Student: The target is the CS domain of Bombyx mori TDRD12, a putative ATP-dependent RNA helicase: LSKPKICWSQNKNTVKLKILIAGIEDYKLKIEDRAVAFSANHCDVEYGFKLELYGVVDVNKSRHSNKGQYVLVTMTKLMCRNWLALT

Our starting template is a 73-residue minibinder: GERMVFFFSVADYLDEEAKSPEEARDAMIEEMKEVVSELKARGKTVRVFRGSDDYDLFLDDDDKYNYIVEILN

Folding the sequences together gives this model.
């Protein structure tokens, strides 16, 4: 499996993960309390990763969407504090 | 490795309690200083950008900030 390039950012309440695959049509994304998993088949390349997160997220308040140039994963933190790393 | 960016926005501090805008800004700045101190204690090199500074790498349209703290290592 190929691992896509990612970048991430946060504020007090949220962590945003940007999965840098442009033009993707389909992908699978699963958000758990302390993990996020991604997979996709794009241009005959299979992409995938799973990250064990630094902190706990509220799955019911977390979402993802295709922004065209990247897939944006917006995760709401269970405890509103800054993380010192993504994982 | 992966880039890590902390956004600090007064908006994130207004909805915690019945804070005035001034109190929210003070709380935001205090927490930003604590985060920077913790990162430096862990050996990280950090850069702080204000909203008027020229910083545009990897921002998306709905990122909001008064300050940005970037980890360089």
């Amino acid at each position: 499996l190929s691992k896509p390039k990612i970048c991430w950012s946060q504020n007090k309440n949220t962590v945003k993960l940007k999965i840098l695959i442009a033009g993707i049509e389909d992908y699978k994304l699963k958000i758990e309390d302390r993990a996020v998993a991604f997979s996709a088949n794009h241009c005959d390349v299979e992409y995938g990763f799973k990250l064990e997160l630094y902190g706990v997220v509220d799955v019911n308040k977390s979402r993802h969407s295709n922004k065209g140039q990247y897939v944006l994963v917006t995760m709401t933190k269970l405890m509103c504090r800054n993380w010192l790393a993504l994982t | 490795g992966e880039r890590m960016v902390f956004f600090f926005s007064v908006a994130d501090y207004l909805d915690e309690e019945a804070k005035s805008p001034e109190e929210a800004r003070d709380a935001m700045i205090e927490e930003m200083k604590e985060v920077v101190s913790e990162l430096k204690a862990r050996g990280k090199t950090v850069r702080v950008f204000r909203g008027s500074d020229d910083y545009d790498l990897f921002l998306d349209d709905d990122d909001k900030y008064n300050y940005i703290v970037e980890i360089l290592n």

How does it sit?

Tutor: All structures and binding effects here are computed predictions, not experimental findings. Binder R3, V5 and F7 pair backbones with the target strand at W8 and Q10. The binder's second helix lies against target N82 and L84, while an acidic binder loop meets target K16 and K18.

Student: Binder E2 touches target I6, M4 touches target W8, L84 and A85, and F7 touches target S9. Would E2P+M4Y+F7Y strengthen predicted binding?

Tutor: No, it would probably weaken instead. The candidate has no reliable pose to explain why.

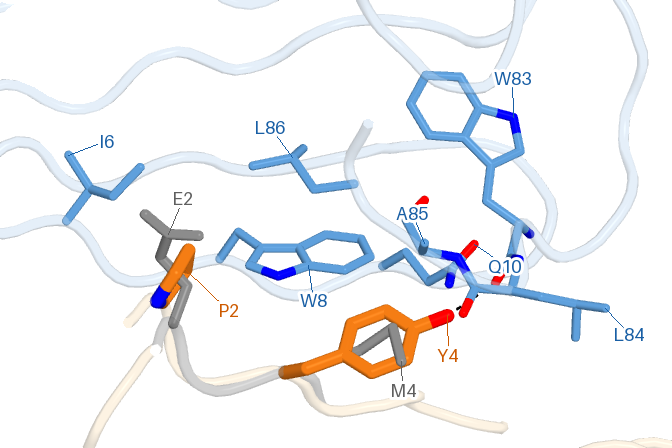
M4Y and E2P near target I6, W8 and L84, with old side chains gray, new ones orange and target residues blue. Here and below, any dashes link polar atoms that lie close in one sampled model; some don't hold up in repeat predictions, and the text doesn't count them.

Student: Binder R42 rests on target L84, and L59 grazes target K18. Tag the prediction for R42Y+L59W: better, worse or tie.

Tutor: Worse. Where the added aromatic rings sit is uncertain, so the cause stays open.

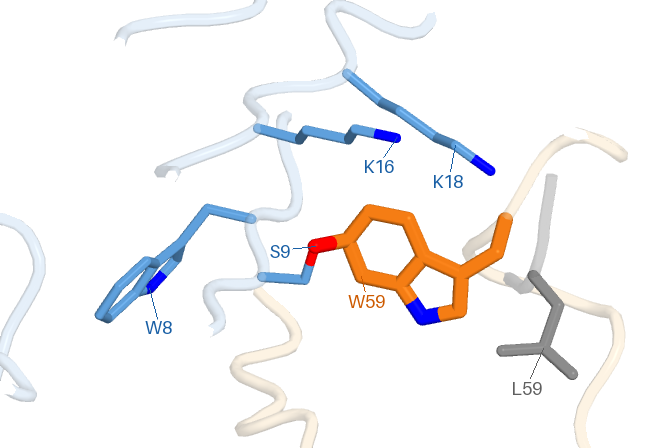
L59W near target S9, K16 and K18.

Student: Binder M4 touches target W8, D12 grazes target N11, and E31 salt-bridges target K12. Which way does predicted affinity move with M4I+D12N+E31S?

Tutor: Downward. Removing two acids near a lysine might cost attraction, but no dependable structure supports that.

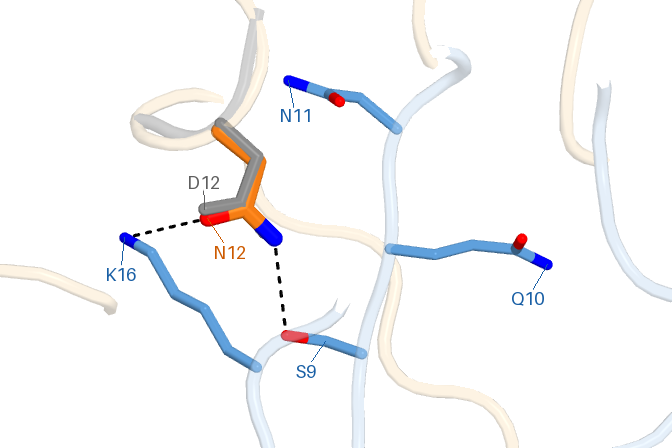
D12N near target S9, Q10, N11 and K16.

Student: Binder E2 and M4 contact target I6 and W8 respectively, and F8 brushes target N82. Classify E2M+M4I+F8R: affinity-enhancing, affinity-reducing or neutral.

Tutor: Affinity-reducing, as modelled. Its placement is too doubtful to blame any one mutation.

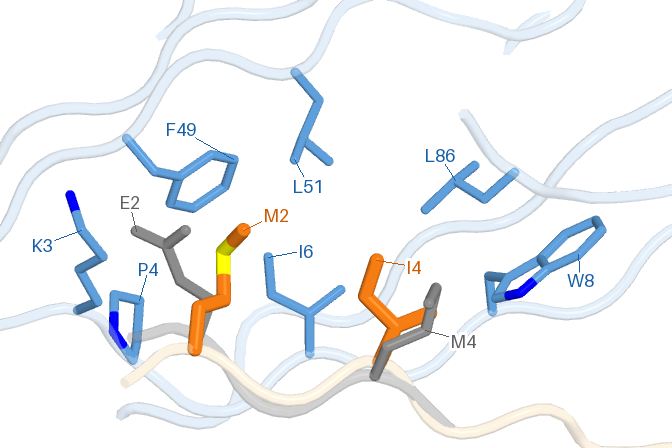
E2M and M4I near target I6, W8 and L51.

Student: Binder F7 lies against target S9, while D12 and L59 hardly reach the target. Before I order F7N+D12T+L59Q, does it hurt binding?

Tutor: Yes, predicted binding suffers. Losing the ring may cost packing, though the new contacts are unresolved.

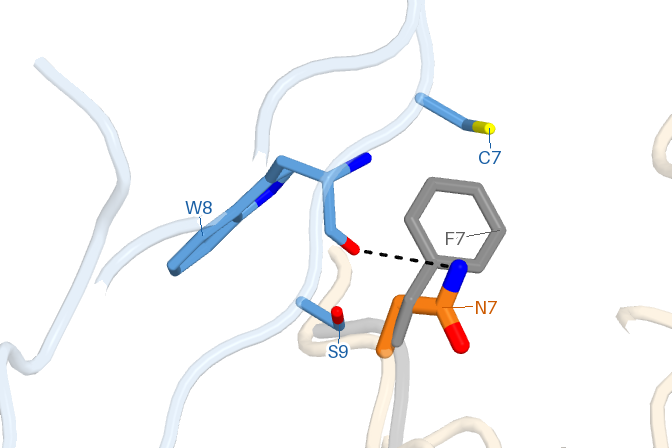
F7N near target C7, W8 and S9.

Student: Binder V5 touches target S9, R42 touches target L84, and D63 salt-bridges target K16. Would V5L+R42V+D63T bind more strongly?

Tutor: No, binding is predicted to weaken. Threonine cannot keep a salt bridge, but without a settled pose that explanation is tentative.

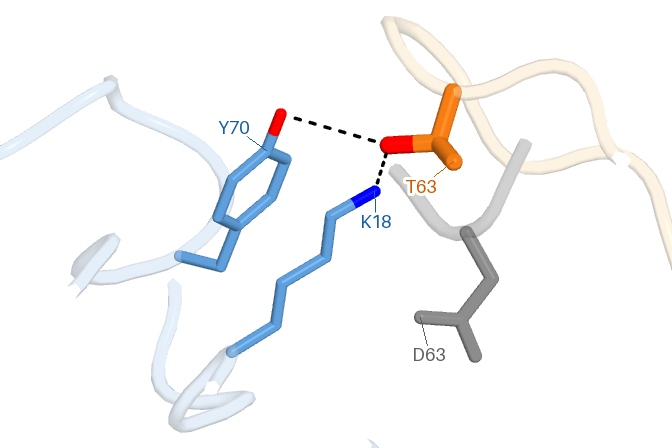
D63T near target K18 and Y70.

Student: V5Q+L59Y changes the binder's valine against target S9 and its leucine skimming target K18. Better, worse or tie?

Tutor: A predicted tie, so the template stays. The pair seems tolerated, although its geometry is unclear.

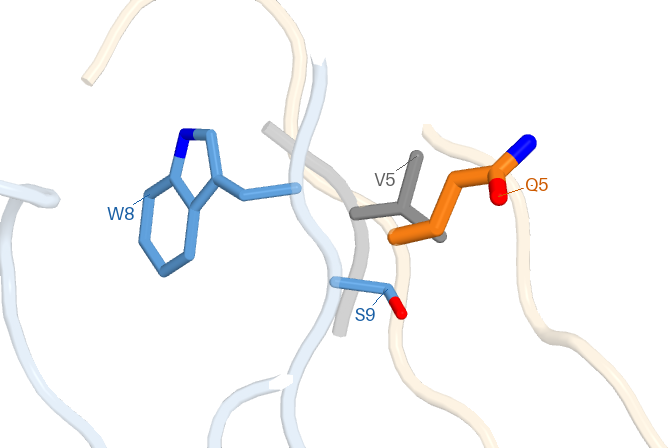
V5Q near target W8 and S9.

Student: Binder E31 pairs with target K12, R42 touches target L84, and D60 pairs with target K16 and K18. Where does E31W+R42L+D60Q move predicted affinity?

Tutor: Downward. No trustworthy arrangement emerges, though giving up acids that face lysines could contribute.

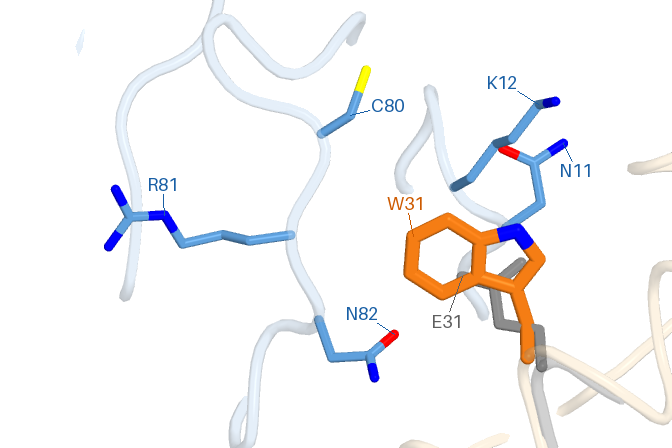
E31W near target K12, R81 and N82.

Student: Binder M4 contacts target W8, F6 contacts target Q10, N82 and W83, and F58 contacts target C7. How would you classify M4I+F6H+F58L?

Tutor: Affinity-reducing in the prediction. The binder cannot be placed well enough to say why.

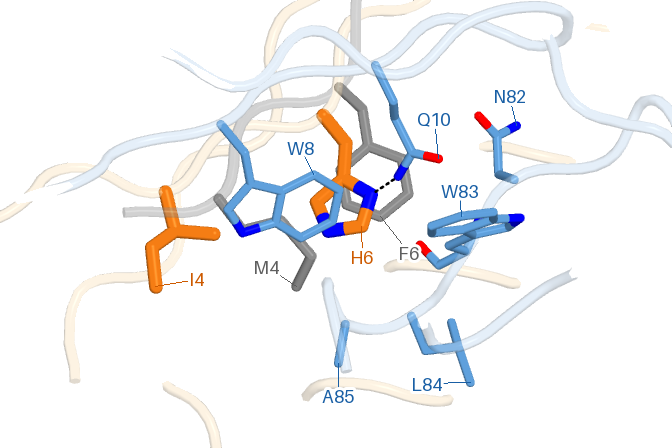
F6H and M4I near target W8, Q10 and W83.

Student: Binder R3 hydrogen-bonds to target W8, M4 lies against target W8, L84 and A85, and K64 has no steady partner. Before I order R3Q+M4G+K64P, does it hurt?

Tutor: No, it helps predicted binding greatly, and this becomes the template. Binder Q3 keeps the backbone bonds, G4 only grazes target W8, and F8 settles against target N82, although the salt bridges from binder E31 to target K12 and binder D60 to target K16 disappear. Glycine may relieve crowding beside the tryptophan, and proline may stiffen its loop, but neither effect is isolated.

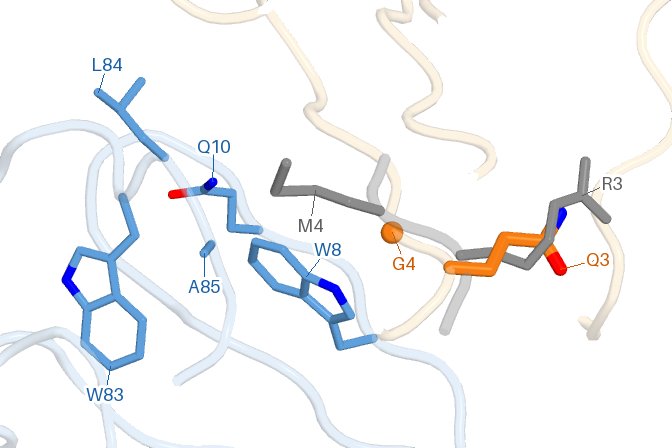
M4G and R3Q near target W8, L84 and A85.

Student: In this template, F7 touches target S9, L59 touches target K18 and Y70, and D61 salt-bridges target K18. Would F7Y+L59F+D61E strengthen binding?

Tutor: No, it is expected to weaken. Binder Y7 keeps the old contacts, F59 spreads over target S9, K16, K18 and L72, and E61 pairs with target K16, which binder D63 releases. The rearranged loop may simply fit less well.

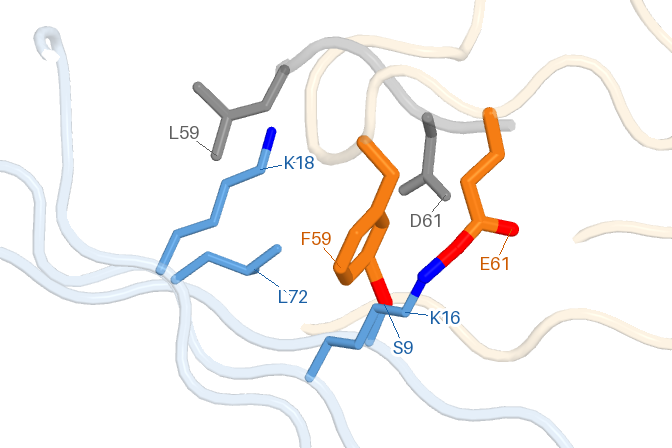
L59F and D61E near target K16, K18 and L72.

Student: Binder F6 nestles among target W8, Q10, N82 and W83, while F7 pairs backbones with target Q10. Tag F6N+F7Y: better, worse or tie.

Tutor: Better, by prediction, and it becomes the template. The pose shifts: binder V5 now pairs backbones with target I6, and Y7 with target W8. Binder N6 touches only target W8, while Y7 covers target C7 through S9 and hydrogen-bonds to target K18. Since F7Y also appears in losing candidates, tyrosine's ring and hydroxyl may pay off only with this new strand alignment.

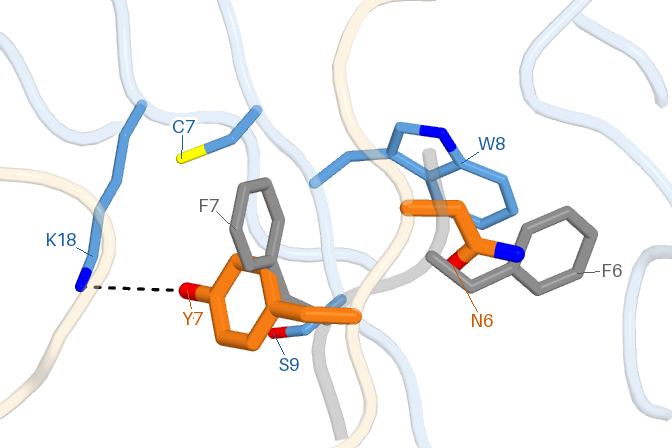
F7Y and F6N near target C7, W8, S9 and K18, with the old binder laid onto the new pose.

Student: Binder Y7 holds those contacts, E34 brushes target K12 and N82, and L57 touches target L20. Which way does Y7N+E34T+L57N move affinity?

Tutor: Downward, in the model. Binder N7 keeps the backbone pairing but loses the packing and the bond to target K18, while binder T34 and N57 make no lasting contact. Asparagine is plausibly too small to replace the ring.

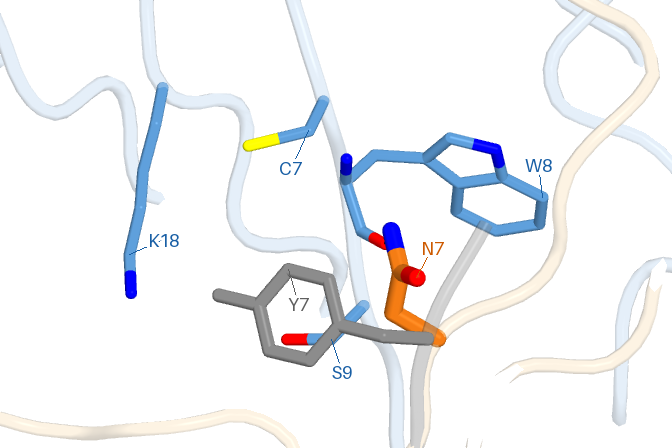
Y7N near target C7, W8, S9 and K18.

Student: Binder N6 touches target W8, E31 engages target K12 and N82, and L57 touches target L20. Classify N6M+E31D+L57E.

Tutor: Predicted neutral, so the template stands. In a shifted pose, binder M6 adds target L84 and D31 keeps the salt bridge, but E57 loses contact and V5 loses backbone pairing. Gains and losses may cancel.

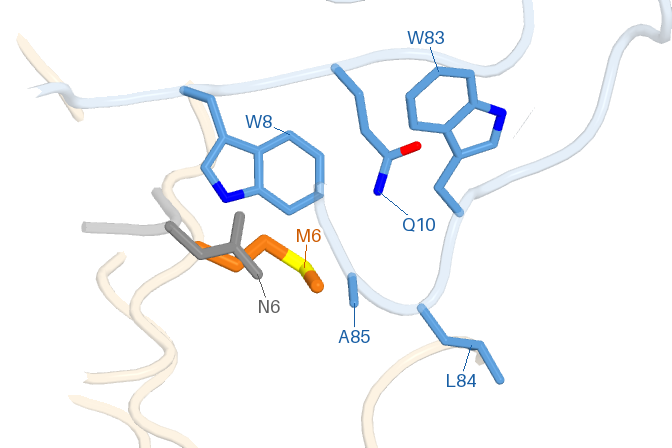
N6M near target W8 and L84.

Student: Binder E2 grazes target I6 and L51, V5 pairs with target I6 and W8, and Y7 covers target C7 through S9. Before I order E2N+V5L+Y7S, does it hurt?

Tutor: Yes, predicted binding suffers badly. Binder N2 gains hydrogen bonds to target W8 and T87, and binder L5 keeps valine's contacts, but S7 loses the ring's packing and its bond to target K18. Binder E31 also loses its bonds to target K12 and N82. The missing tyrosine is again a likely contributor.

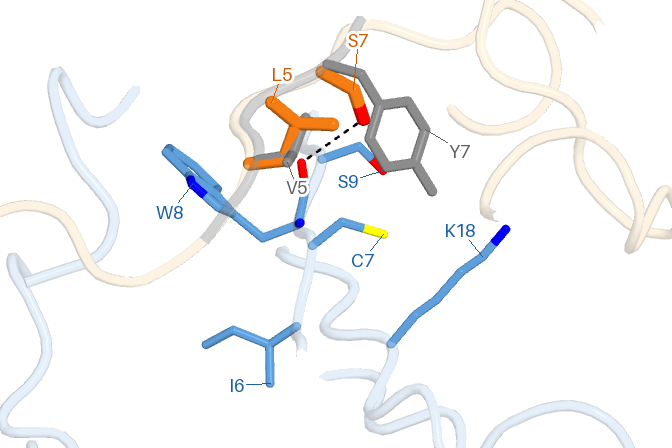
Y7S and V5L near target I6, C7, W8 and K18.

Student: Binder E31 salt-bridges target K12 and hydrogen-bonds to target N82, while binder S52 has no stable contact. Is E31D+S52E better, worse or a tie?

Tutor: A computed tie, and it is not kept. Binder D31 still pairs with target K12 and rests on target N82, and binder E52 stays unengaged. Either acid seems to serve at position 31.

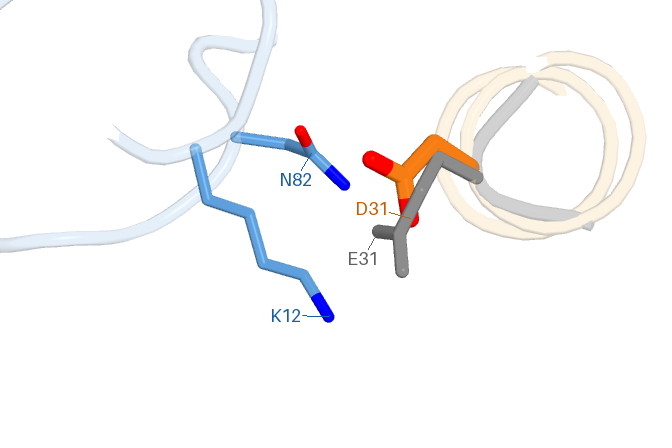
E31D near target K12 and N82.

Student: Binder N6, V35 and L57 touch target W8, N82 and L20 respectively. Would N6F+V35I+L57E strengthen predicted binding?

Tutor: No, it would weaken. Binder F6 and I35 both reach target L84, while binder E57 disengages. The pose shifts, and binder Y7 loses its packing against target C7 and backbone pairing with target W8. A rigid ring at binder position 6 may oppose the alignment that suits the tyrosine.

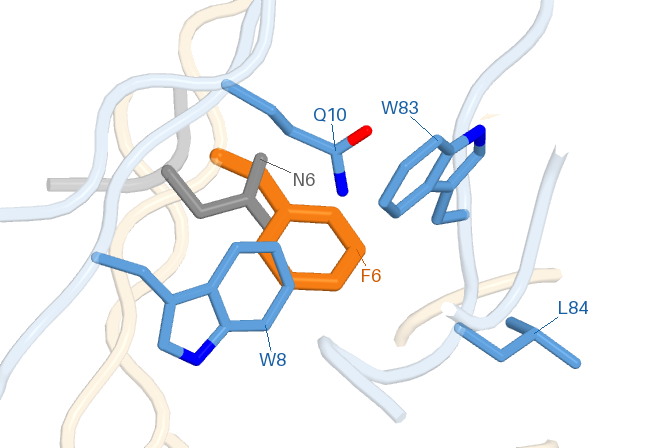
N6F near target W8, Q10, W83 and L84.

Student: Binder Y7 spans target C7 through S9 and reaches target K18, while binder L57 touches target L20. Where does predicted affinity go with Y7I+L57Y?

Tutor: Downward. Both new residues touch target C7, but binder I7 covers less of the strand and cannot hydrogen-bond to target K18 with its side chain. Hydrophobicity alone seems insufficient here.

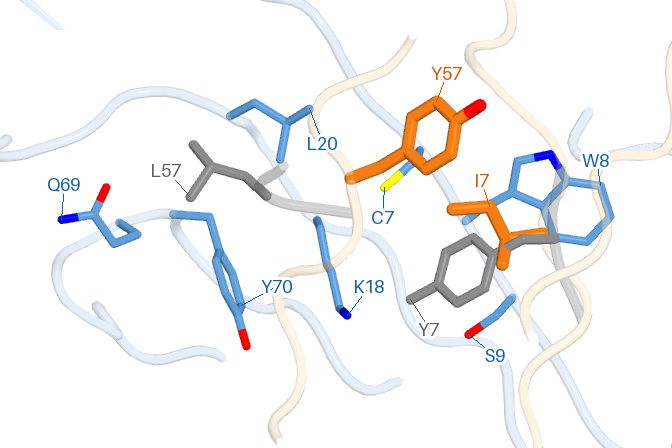
Y7I and L57Y near target C7, W8, K18 and L20.

Student: Binder E2 skims target I6, D12 contacts target S9 through N11 and salt-bridges target K16, and E31 pairs with target K12. Classify E2N+D12N+E31D.

Tutor: Affinity-enhancing, as predicted, and it becomes the template. Binder N12 hydrogen-bonds to target S9, K16 and the Q10 backbone. Binder D31 keeps its salt bridge, N2 just brushes target T87, and binder G1 bonds to that threonine. An amide both donates and accepts hydrogen bonds, which may suit position 12. Still, D12N is never tested alone, and it appears in a losing candidate on the starting template.

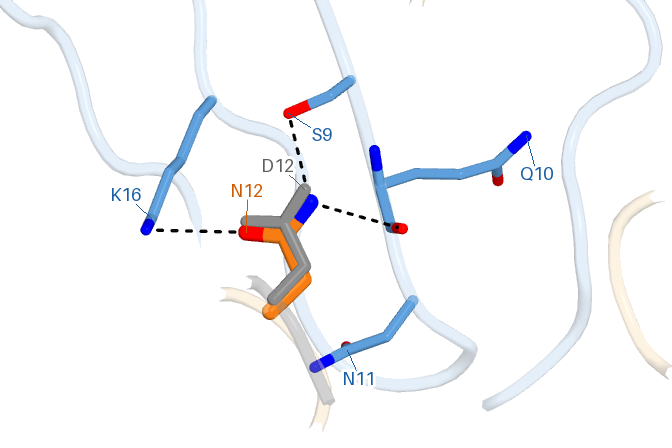
D12N near target S9, Q10, N11 and K16.

Student: Which design is best overall?

Tutor: That one, carrying E2N+R3Q+M4G+F6N+F7Y+D12N+E31D+K64P. It has a confidently modelled interface and is predicted to bind far better than the start: GNQGVNYFSVANYLDEEAKSPEEARDAMIEDMKEVVSELKARGKTVRVFRGSDDYDLFLDDDDPYNYIVEILN

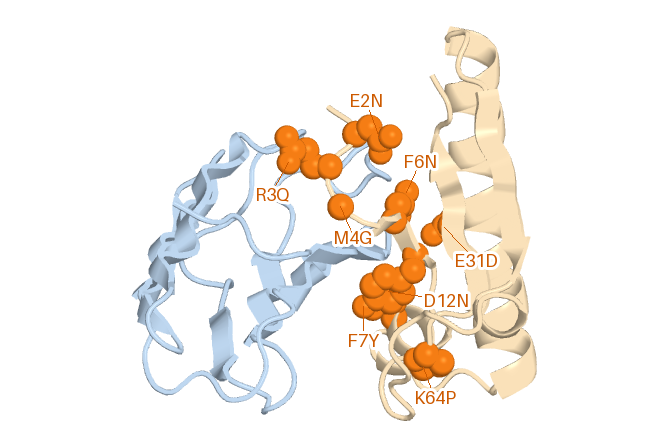
The final complex, with the target pale blue, the binder pale orange and side chains that differ from the start as orange spheres.

Student: What does this target want from a binder?

Tutor: The predictions favor a strand that pairs with target I6 and W8 through binder positions 5 and 7. They favor tyrosine at 7, lying along that strand and reaching target K18, alongside glycine at 4 and asparagine at 6, where methionine also seems tolerated. Binder N12 suits the polar patch around target S9 and K16. Acids at binder 31, 60 and 63 meet target K12 and K18, binder F58 rests on target Q69 and Y70, and the binder's second helix covers target N82 and L84.

They argue against replacing that tyrosine, restoring phenylalanine at 6 or stripping those acids, and more tentatively against bulk at 4. Because the mutations come in groups, each single-position preference remains an inference.